The target is a sugar tyrosine-protein kinase from Citrobacter amalonaticus; the sequence shown may be only one domain of it.

Target sequence: MVYRLYAEVRNEAQEKVAYFQSLYNKNDFSNMYANGTNDFQKITSKEDFFMLMRKKKEILGDFIKSDLISSNVINANVVVLTYRSTYTHYSLVEEFTLMRKDDSDKLRLGTYFIDDGGKRGKVIKL

Starting binder sequence: MTLEERIAEAKEKARSIQAAGKKDPKLLVSEVEVRVDDDGNVMVDVYFGKAPVRMALSIPIGRNQ

Predicted structure:
Amino acid sequence: MVYRLYAEVRNEAQEKVAYFQSLYNKNDFSNMYANGTNDFQKITSKEDFFMLMRKKKEILGDFIKSDLISSNVINANVVVLTYRSTYTHYSLVEEFTLMRKDDSDKLRLGTYFIDDGGKRGKVIKL
Amino acid sequence: MTLEERIAEAKEKARSIQAAGKKDPKLLVSEVEVRVDDDGNVMVDVYFGKAPVRMALSIPIGRNQ
Repeated sequence: MVYRLYAEVRNEAQEKVAYFQSLYNKNDFSNMYANGTNDFQKITSKEDFFMLMRKKKEILGDFIKSDLISSNVINANVVVLTYRSTYTHYSLVEEFTLMRKDDSDKLRLGTYFIDDGGKRGKVIKL
Repeated sequence: MTLEERIAEAKEKARSIQAAGKKDPKLLVSEVEVRVDDDGNVMVDVYFGKAPVRMALSIPIGRNQ
């Protein structure tokens, strides 16, 4: 029973990510932002989010495809998805955390991080 | 280039990017780090934004000898 519920929320989270990527390609950053959690929106202003997404588009280009590296269902309301994603100019690792208040709510973006996915070794102090 | 020389060049580039980000907030630079990865590549990591939305771009400096 728990595994069936987790499979459903995992699938819903993957569908939400696919939706975000389609919005990104359409430059529909307004709807991406609207699908952030309340805490996401309190910390990141709409204006800052738009600037980050425009910077992302400038550097990476359009989303092309992704391969799921891992999924971690924390509970029925929090899912962490990690992808190897290919954009026009770069291939990199993206991490989405999708969250909802309860079963009656929709999953929304809680956090979003990207990096080159090969980050290993030691940081050198400046 | 030697490893030491690549690290010195990376530090110089990192400080330059930090200075540019302070001058122009529209660049959205939040942090810059120098890193040596497990393959011996010297990288400059440039971070844009902060949690909950953050992006890192890694720039290799020279090639491992």

Every structure and every outcome described here was computed, and none of it was measured in an assay.

### Round 1: Loop residue 27

The first substitution was p.Leu27Gly, in a loop of the binder. It performed on a par with the starting design in silico, so the starting design remained the working design. Leu27 had made only marginal contact with the target's Lys55, and Gly27 made none that lasted. Elsewhere, binder Tyr47 gained a hydrogen bond to target Arg120, while binder Arg35 lost one to that residue's backbone, and binder Asp45 came near target Asp116, which is also negative. Removing a side chain that did little probably cost little.

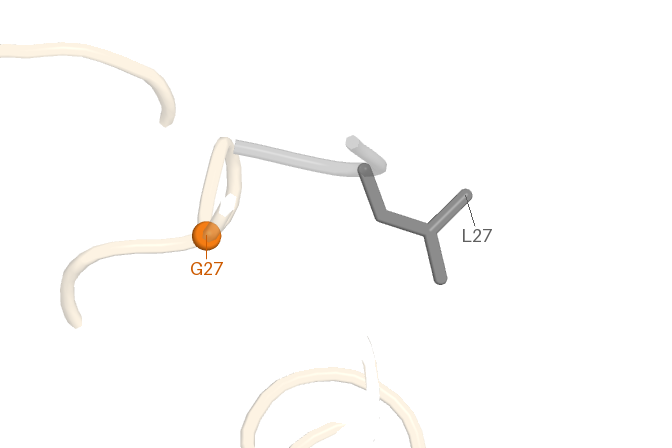
Close-up of p.Leu27Gly, with the old side chain in gray and the new one in orange; target residues are blue in these views, but none lies close enough to be drawn here. Dashes in these pictures mark polar contacts in a single prediction; the text follows the consensus of the predictions, so the two can differ.

### Round 2: Strand residue 56

The next substitution was p.Ala56Phe, in the binder's third strand. It underperformed the working design in silico, which therefore stayed as it was. Ala56 had paired with target Ile114, backbone to backbone, and its small side chain had rested against target Asp115. With Phe56, the model could not settle on a dependable placement, so no new contacts can be read. A likely reason is that a large, wholly nonpolar ring is a poor neighbor for an acidic side chain.

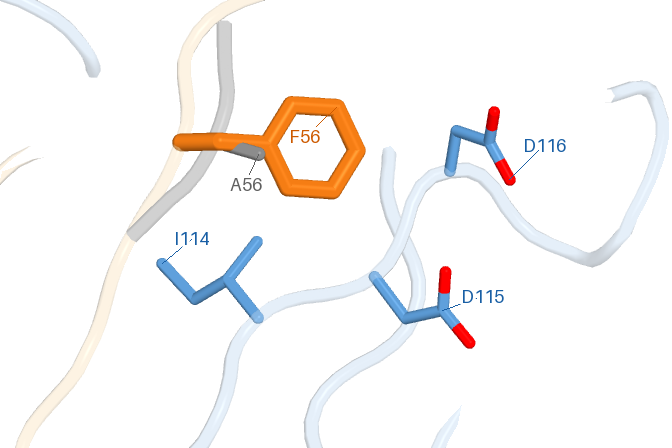
Close-up of p.Ala56Phe, with target residues Ile114, Asp115 and Asp116.

### Round 3: Loop residue 51

In this round p.Ala51Tyr was introduced in the loop leading into the binder's third strand. The substitution outperformed the working design in silico and was carried forward. Ala51 had touched only Phe113 of the target. Tyr51 kept that contact and added two more, with target Ile43 and Thr111. The larger aromatic side chain presumably covers nonpolar surface that alanine was too small to reach.

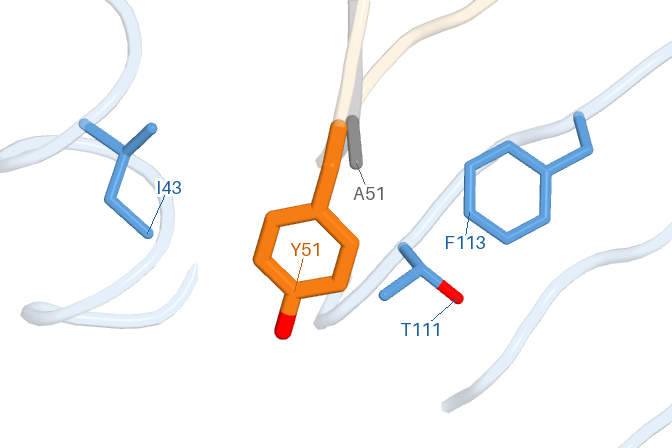
Close-up of p.Ala51Tyr, with target residues Ile43, Thr111 and Phe113.

### Round 4: Strand residues 55 and 56

Two neighboring substitutions in the third strand were made together: p.Met55Glu and p.Ala56Asn. The pair is expected to hurt badly, and the working design, now carrying Tyr51, was kept. Met55 had nestled among target Leu52, Lys56 and Ile114, while Ala56 had paired with the backbone of Ile114 and lain beside Asp115. The model found no reliable arrangement for either replacement. Placing a charged glutamate against the nonpolar side chains of Leu52 and Ile114 may be part of the problem, but the round cannot divide the blame between the two changes.

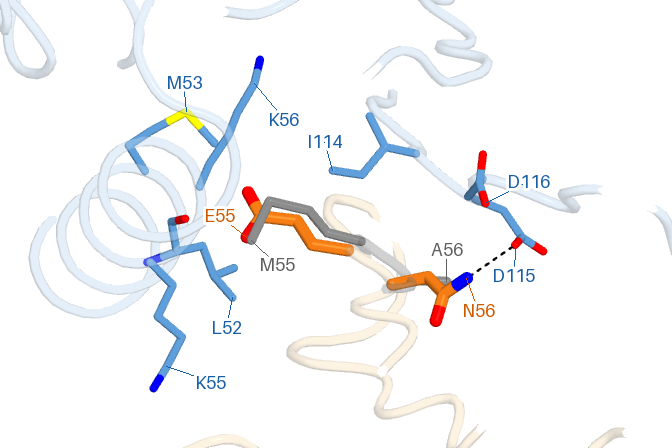
Close-up of p.Met55Glu and p.Ala56Asn, with target residues Leu52, Met53, Lys55, Lys56, Ile114, Asp115 and Asp116.

### Round 5: Loop residue 38

The substitution p.Asp38Phe was made in the loop after the binder's first strand. In silico it neither helped nor hurt appreciably, and the working design did not change. Asp38 had lain against target Lys119; Phe38 kept that contact and also reached target Gly121. The extra contact surface may have been offset by the loss of a negative charge beside a lysine.

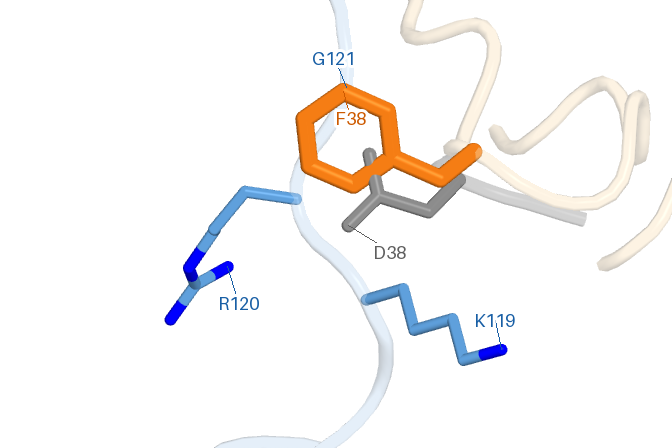
Close-up of p.Asp38Phe, with target residues Lys119, Arg120 and Gly121.

### Round 6: Strand residue 34

Here p.Val34Leu was tried in the binder's first strand. The model rated it level with the working design, which was retained. Val34 had paired with the backbone of target Ile124 and set its side chain against Ile124 and Leu126. Leu34 did all of this too, though binder Lys11 lost its contact with Leu126. Since both side chains are nonpolar and similar in size, a near tie is unsurprising.

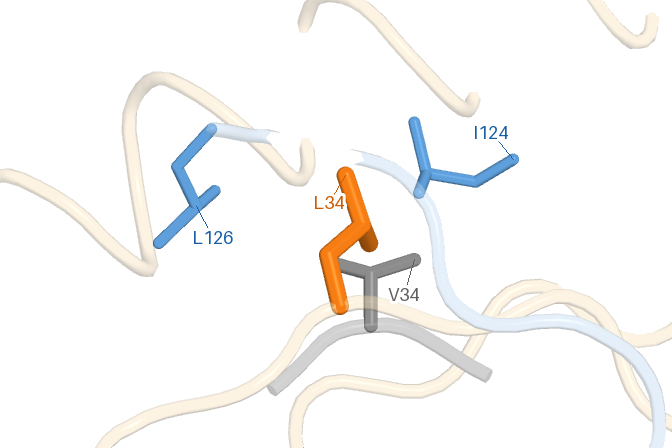
Close-up of p.Val34Leu, with target residues Ile124 and Leu126.

### Round 7: Helix residue 14

The substitution p.Ala14Ile was made in the binder's first helix. It is expected to hurt, and the working design stood. Ala14 had rested against target Leu126, and Ile14 did the same, so the listed contacts do not account for the drop. One possibility is that the added bulk is hard to accommodate where the helix meets the target.

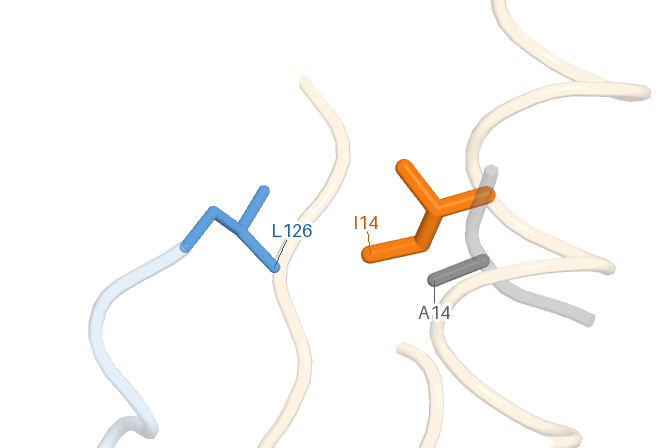
Close-up of p.Ala14Ile, with target residue Leu126.

### Round 8: Helix residue 14, another side chain

At the same helix position, p.Ala14Leu was tested next. This version also underperformed the working design in silico and was not kept. Leu14 still met target Leu126, but contacts shifted elsewhere. Binder Arg35 lost its salt bridge with target Asp116, Val34 lost Leu126, and Asp38 lost Lys119, while the backbones of binder Ala56 and Ser58 gained hydrogen bonds to Asp116. As with isoleucine, the side chain's greater size is the plausible cause.

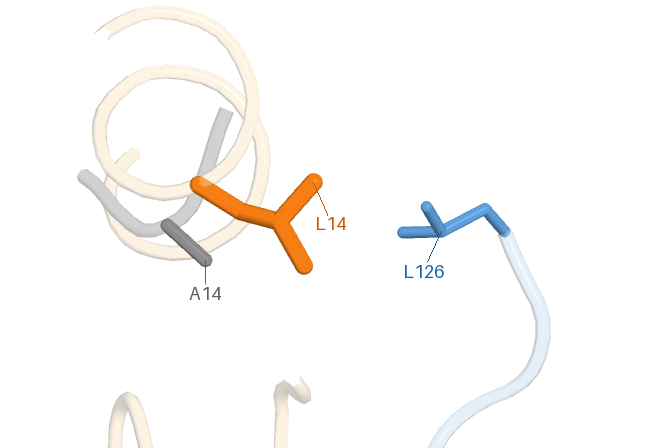
Close-up of p.Ala14Leu, with target residue Leu126.

### Round 9: Loop residue 38, another side chain

Attention returned to the loop with p.Asp38Thr. Its computed standing was essentially that of the working design, which was left alone. Thr38 kept the contact with target Lys119 that Asp38 had made, and binder Tyr47 gained a hydrogen bond to target Arg120. Acidic, aromatic and small polar side chains have now given similar results here, which suggests that the position makes few demands.

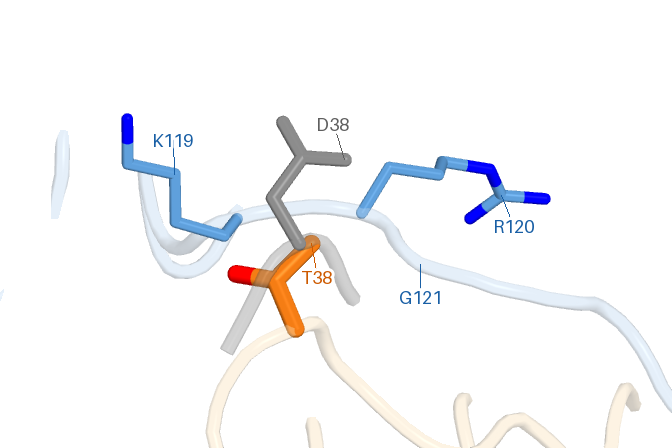
Close-up of p.Asp38Thr, with target residues Lys119, Arg120 and Gly121.

### Round 10: Helix residue 15

The substitution p.Arg15Thr was made in the first helix. No meaningful change was predicted, and the working design was carried on as before. Arg15 had only grazed target Leu126, and the shorter Thr15 had no lasting contact with the target. An arginine at the margin of the interface, beside a nonpolar residue, probably had little to lose.

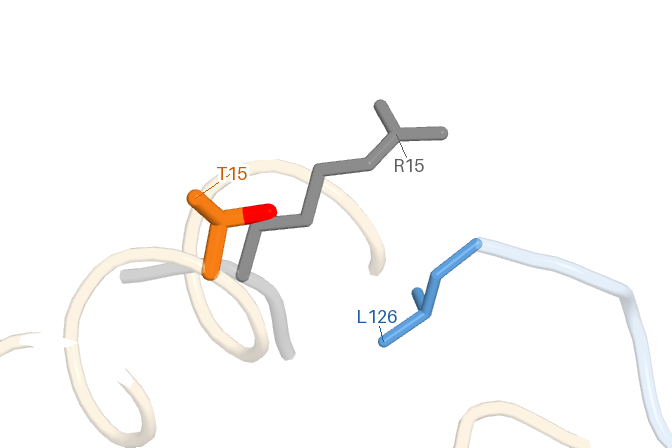
Close-up of p.Arg15Thr, with target residue Leu126.

### Round 11: Strand residue 56, another side chain

The third strand was revisited with p.Ala56Tyr. The substitution outperformed the working design in silico and joined Tyr51 in it. Tyr56 kept the backbone pairing with target Ile114 and the contact with Asp115, and it added Asp116. Around it, binder Lys26 reached target Asp48, Leu27 reached Met51, and Arg35 reached Gly121, while Leu28 lost Met51 and Leu52, and Arg35 lost its salt bridge with Asp116. Tyrosine's hydroxyl may make its ring a better companion to the two aspartates than phenylalanine's, although phenylalanine was tested before Tyr51 was present.

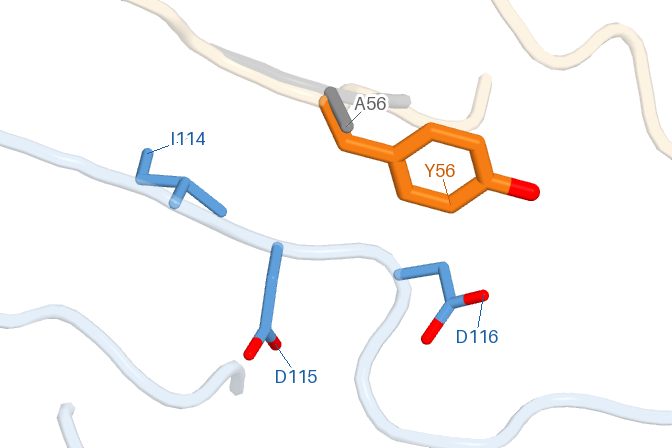
Close-up of p.Ala56Tyr, with target residues Ile114, Asp115 and Asp116.

### Round 12: Helix residue 14 revisited

The substitution p.Ala14Ile was repeated, this time alongside Tyr51 and Tyr56. It again underperformed in silico, so Ala14 stayed in the working design. Ile14 touched target Leu126 just as Ala14 did. Binder Leu57 gained target Ile114 and Pro60 gained Tyr90, while Lys26 lost Met51. These contacts do not explain the result, but its recurrence in a second background fits the idea that extra bulk is unwelcome here.

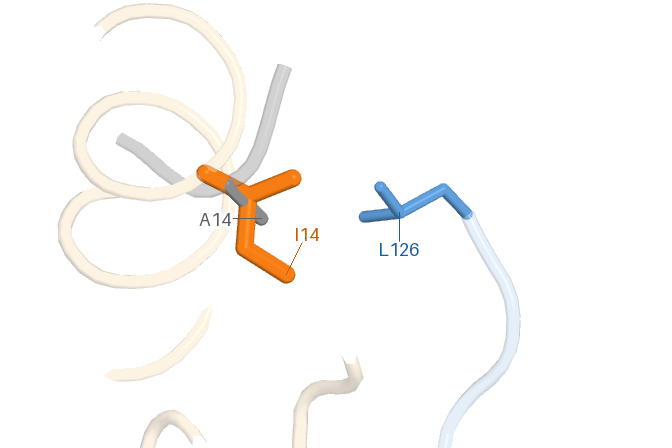
Close-up of p.Ala14Ile in the later background, with target residue Leu126.

### Round 13: Loop residue 51, another side chain

Next, p.Tyr51Ile was tried in the loop before the third strand. It is expected to hurt severely, and Tyr51 was retained. Tyr51 had spanned target Ile43, Thr111 and Phe113; with Ile51 the model gave no trustworthy placement. Nonpolar character alone seems not to be enough at this position, where the aromatic ring of tyrosine has been favored over both alanine and isoleucine.

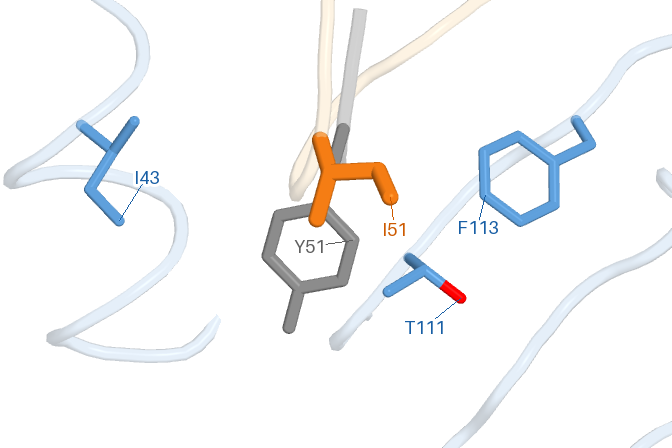
Close-up of p.Tyr51Ile, with target residues Ile43, Thr111 and Phe113.

### Round 14: Residues 27 and 54

Two substitutions were combined: p.Leu27His in the loop and p.Arg54Phe in the third strand. Together they underperformed by a wide margin in silico, and neither was adopted. Leu27 had rested against target Met51; His27 kept that contact and gained a hydrogen bond to Asp48. Phe54 preserved Arg54's backbone pairing with target Tyr112 and Ile114 and its contact with Phe113. Binder Lys26, however, lost both Asp48 and Met51. The contacts do not explain so large a drop, and the two changes cannot be separated.

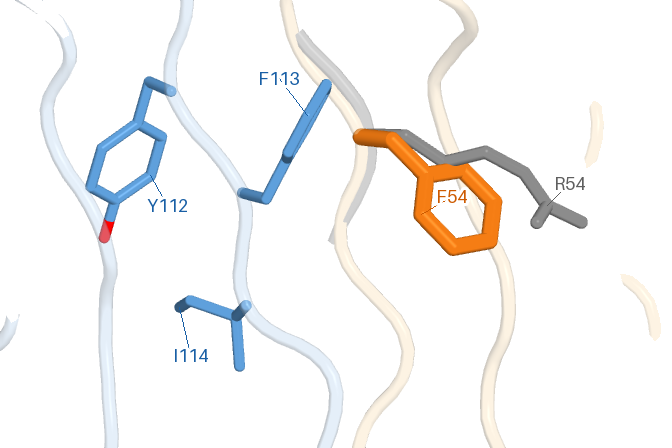
Close-up of p.Arg54Phe, with target residues Tyr112, Phe113 and Ile114.

### Round 15: Loop residues 49 and 52

Another pair followed in the loop before the third strand: p.Gly49Met and p.Pro52Gln. The combination is expected to hurt greatly, and the working design was unchanged. Gly49 had come only marginally close to target Leu52. Pro52 had been far more engaged, touching target Phe40, Ile43 and Thr111 and pairing with the backbone of Tyr112. Neither new residue was placed with confidence. Putting polar glutamine against Phe40 and Ile43 is a reasonable suspect, but the methionine may have contributed.

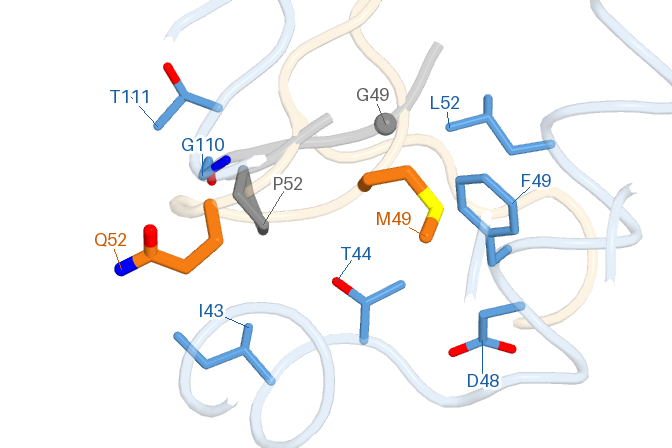
Close-up of p.Gly49Met and p.Pro52Gln, with target residues Ile43, Thr44, Asp48, Phe49, Leu52, Gly110 and Thr111.

### Round 16: Strand residues 33 and 43

This round joined p.Glu33Gln in the first strand with p.Met43Tyr in the second. The pair outperformed the working design in silico and was carried forward. Gln33 kept Glu33's contact with target Val123, and residue 43 had no lasting target contact before or after. Elsewhere, binder Pro52 gained target Thr44, Leu57 gained Ile114 and Pro60 gained Tyr90, while the backbone of Ser58 lost a hydrogen bond to Tyr90. Neutral glutamine may suit nonpolar Val123 better than charged glutamate, but the gain belongs to the pair until each change is tested alone.

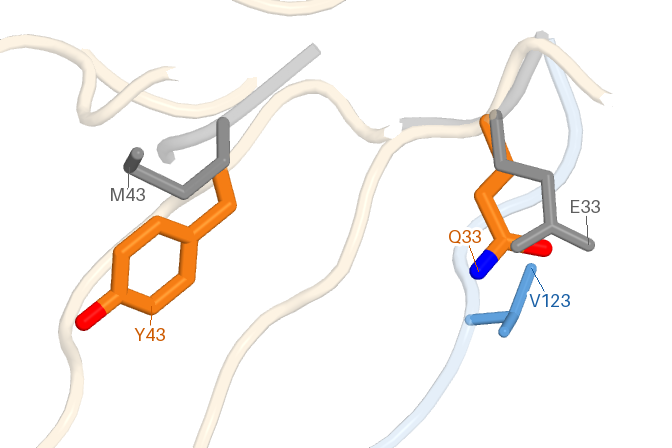
Close-up of p.Glu33Gln and p.Met43Tyr, with target residue Val123.

### The final design

The best design overall was the one from this last round, carrying p.Glu33Gln, p.Met43Tyr, p.Ala51Tyr and p.Ala56Tyr. It is predicted to be far better than the starting design.

Final binder sequence: MTLEERIAEAKEKARSIQAAGKKDPKLLVSEVQVRVDDDGNVYVDVYFGKYPVRMYLSIPIGRNQ

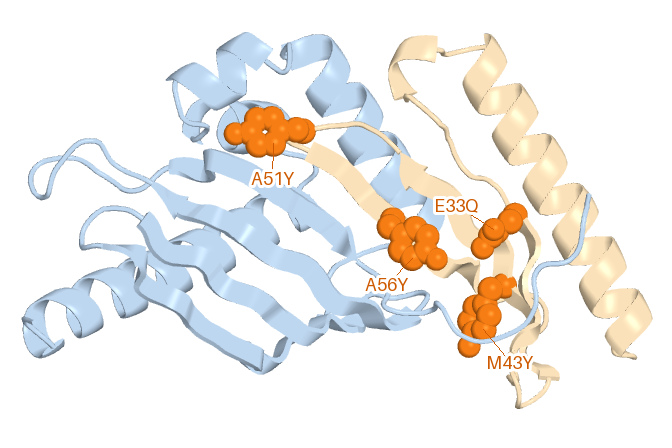
The whole final complex, with the target in pale blue, the binder in pale orange, and the side chains that differ from the start shown as orange spheres.

### What this target wants from a binder

The predictions favor a binder whose first and third strands pair with the target's backbone, with side chains matched to the surface on either side. At position 51, they favor tyrosine, which reaches target Ile43, Thr111 and Phe113; alanine covered less, and isoleucine fared much worse. At position 56, tyrosine is favored beside target Asp115, whereas phenylalanine did poorly, albeit in an earlier background.

Position 14 is best kept small: alanine beat isoleucine in two backgrounds and leucine in one. Position 34 needs a nonpolar side chain against Ile124 and Leu126, and valine and leucine served equally well. Positions 15 and 38 tolerated every change tried, as did position 27 when changed to glycine, so they offer little leverage.

Other lessons are less certain because substitutions came together. It seems prudent to keep Met55 against target Leu52 and Ile114, Pro52 against Phe40 and Ile43, and Arg54 near Phe113, and to avoid putting charged or polar groups at the first two. Gln33 with Tyr43 is favored as a pair, with the share of each unknown.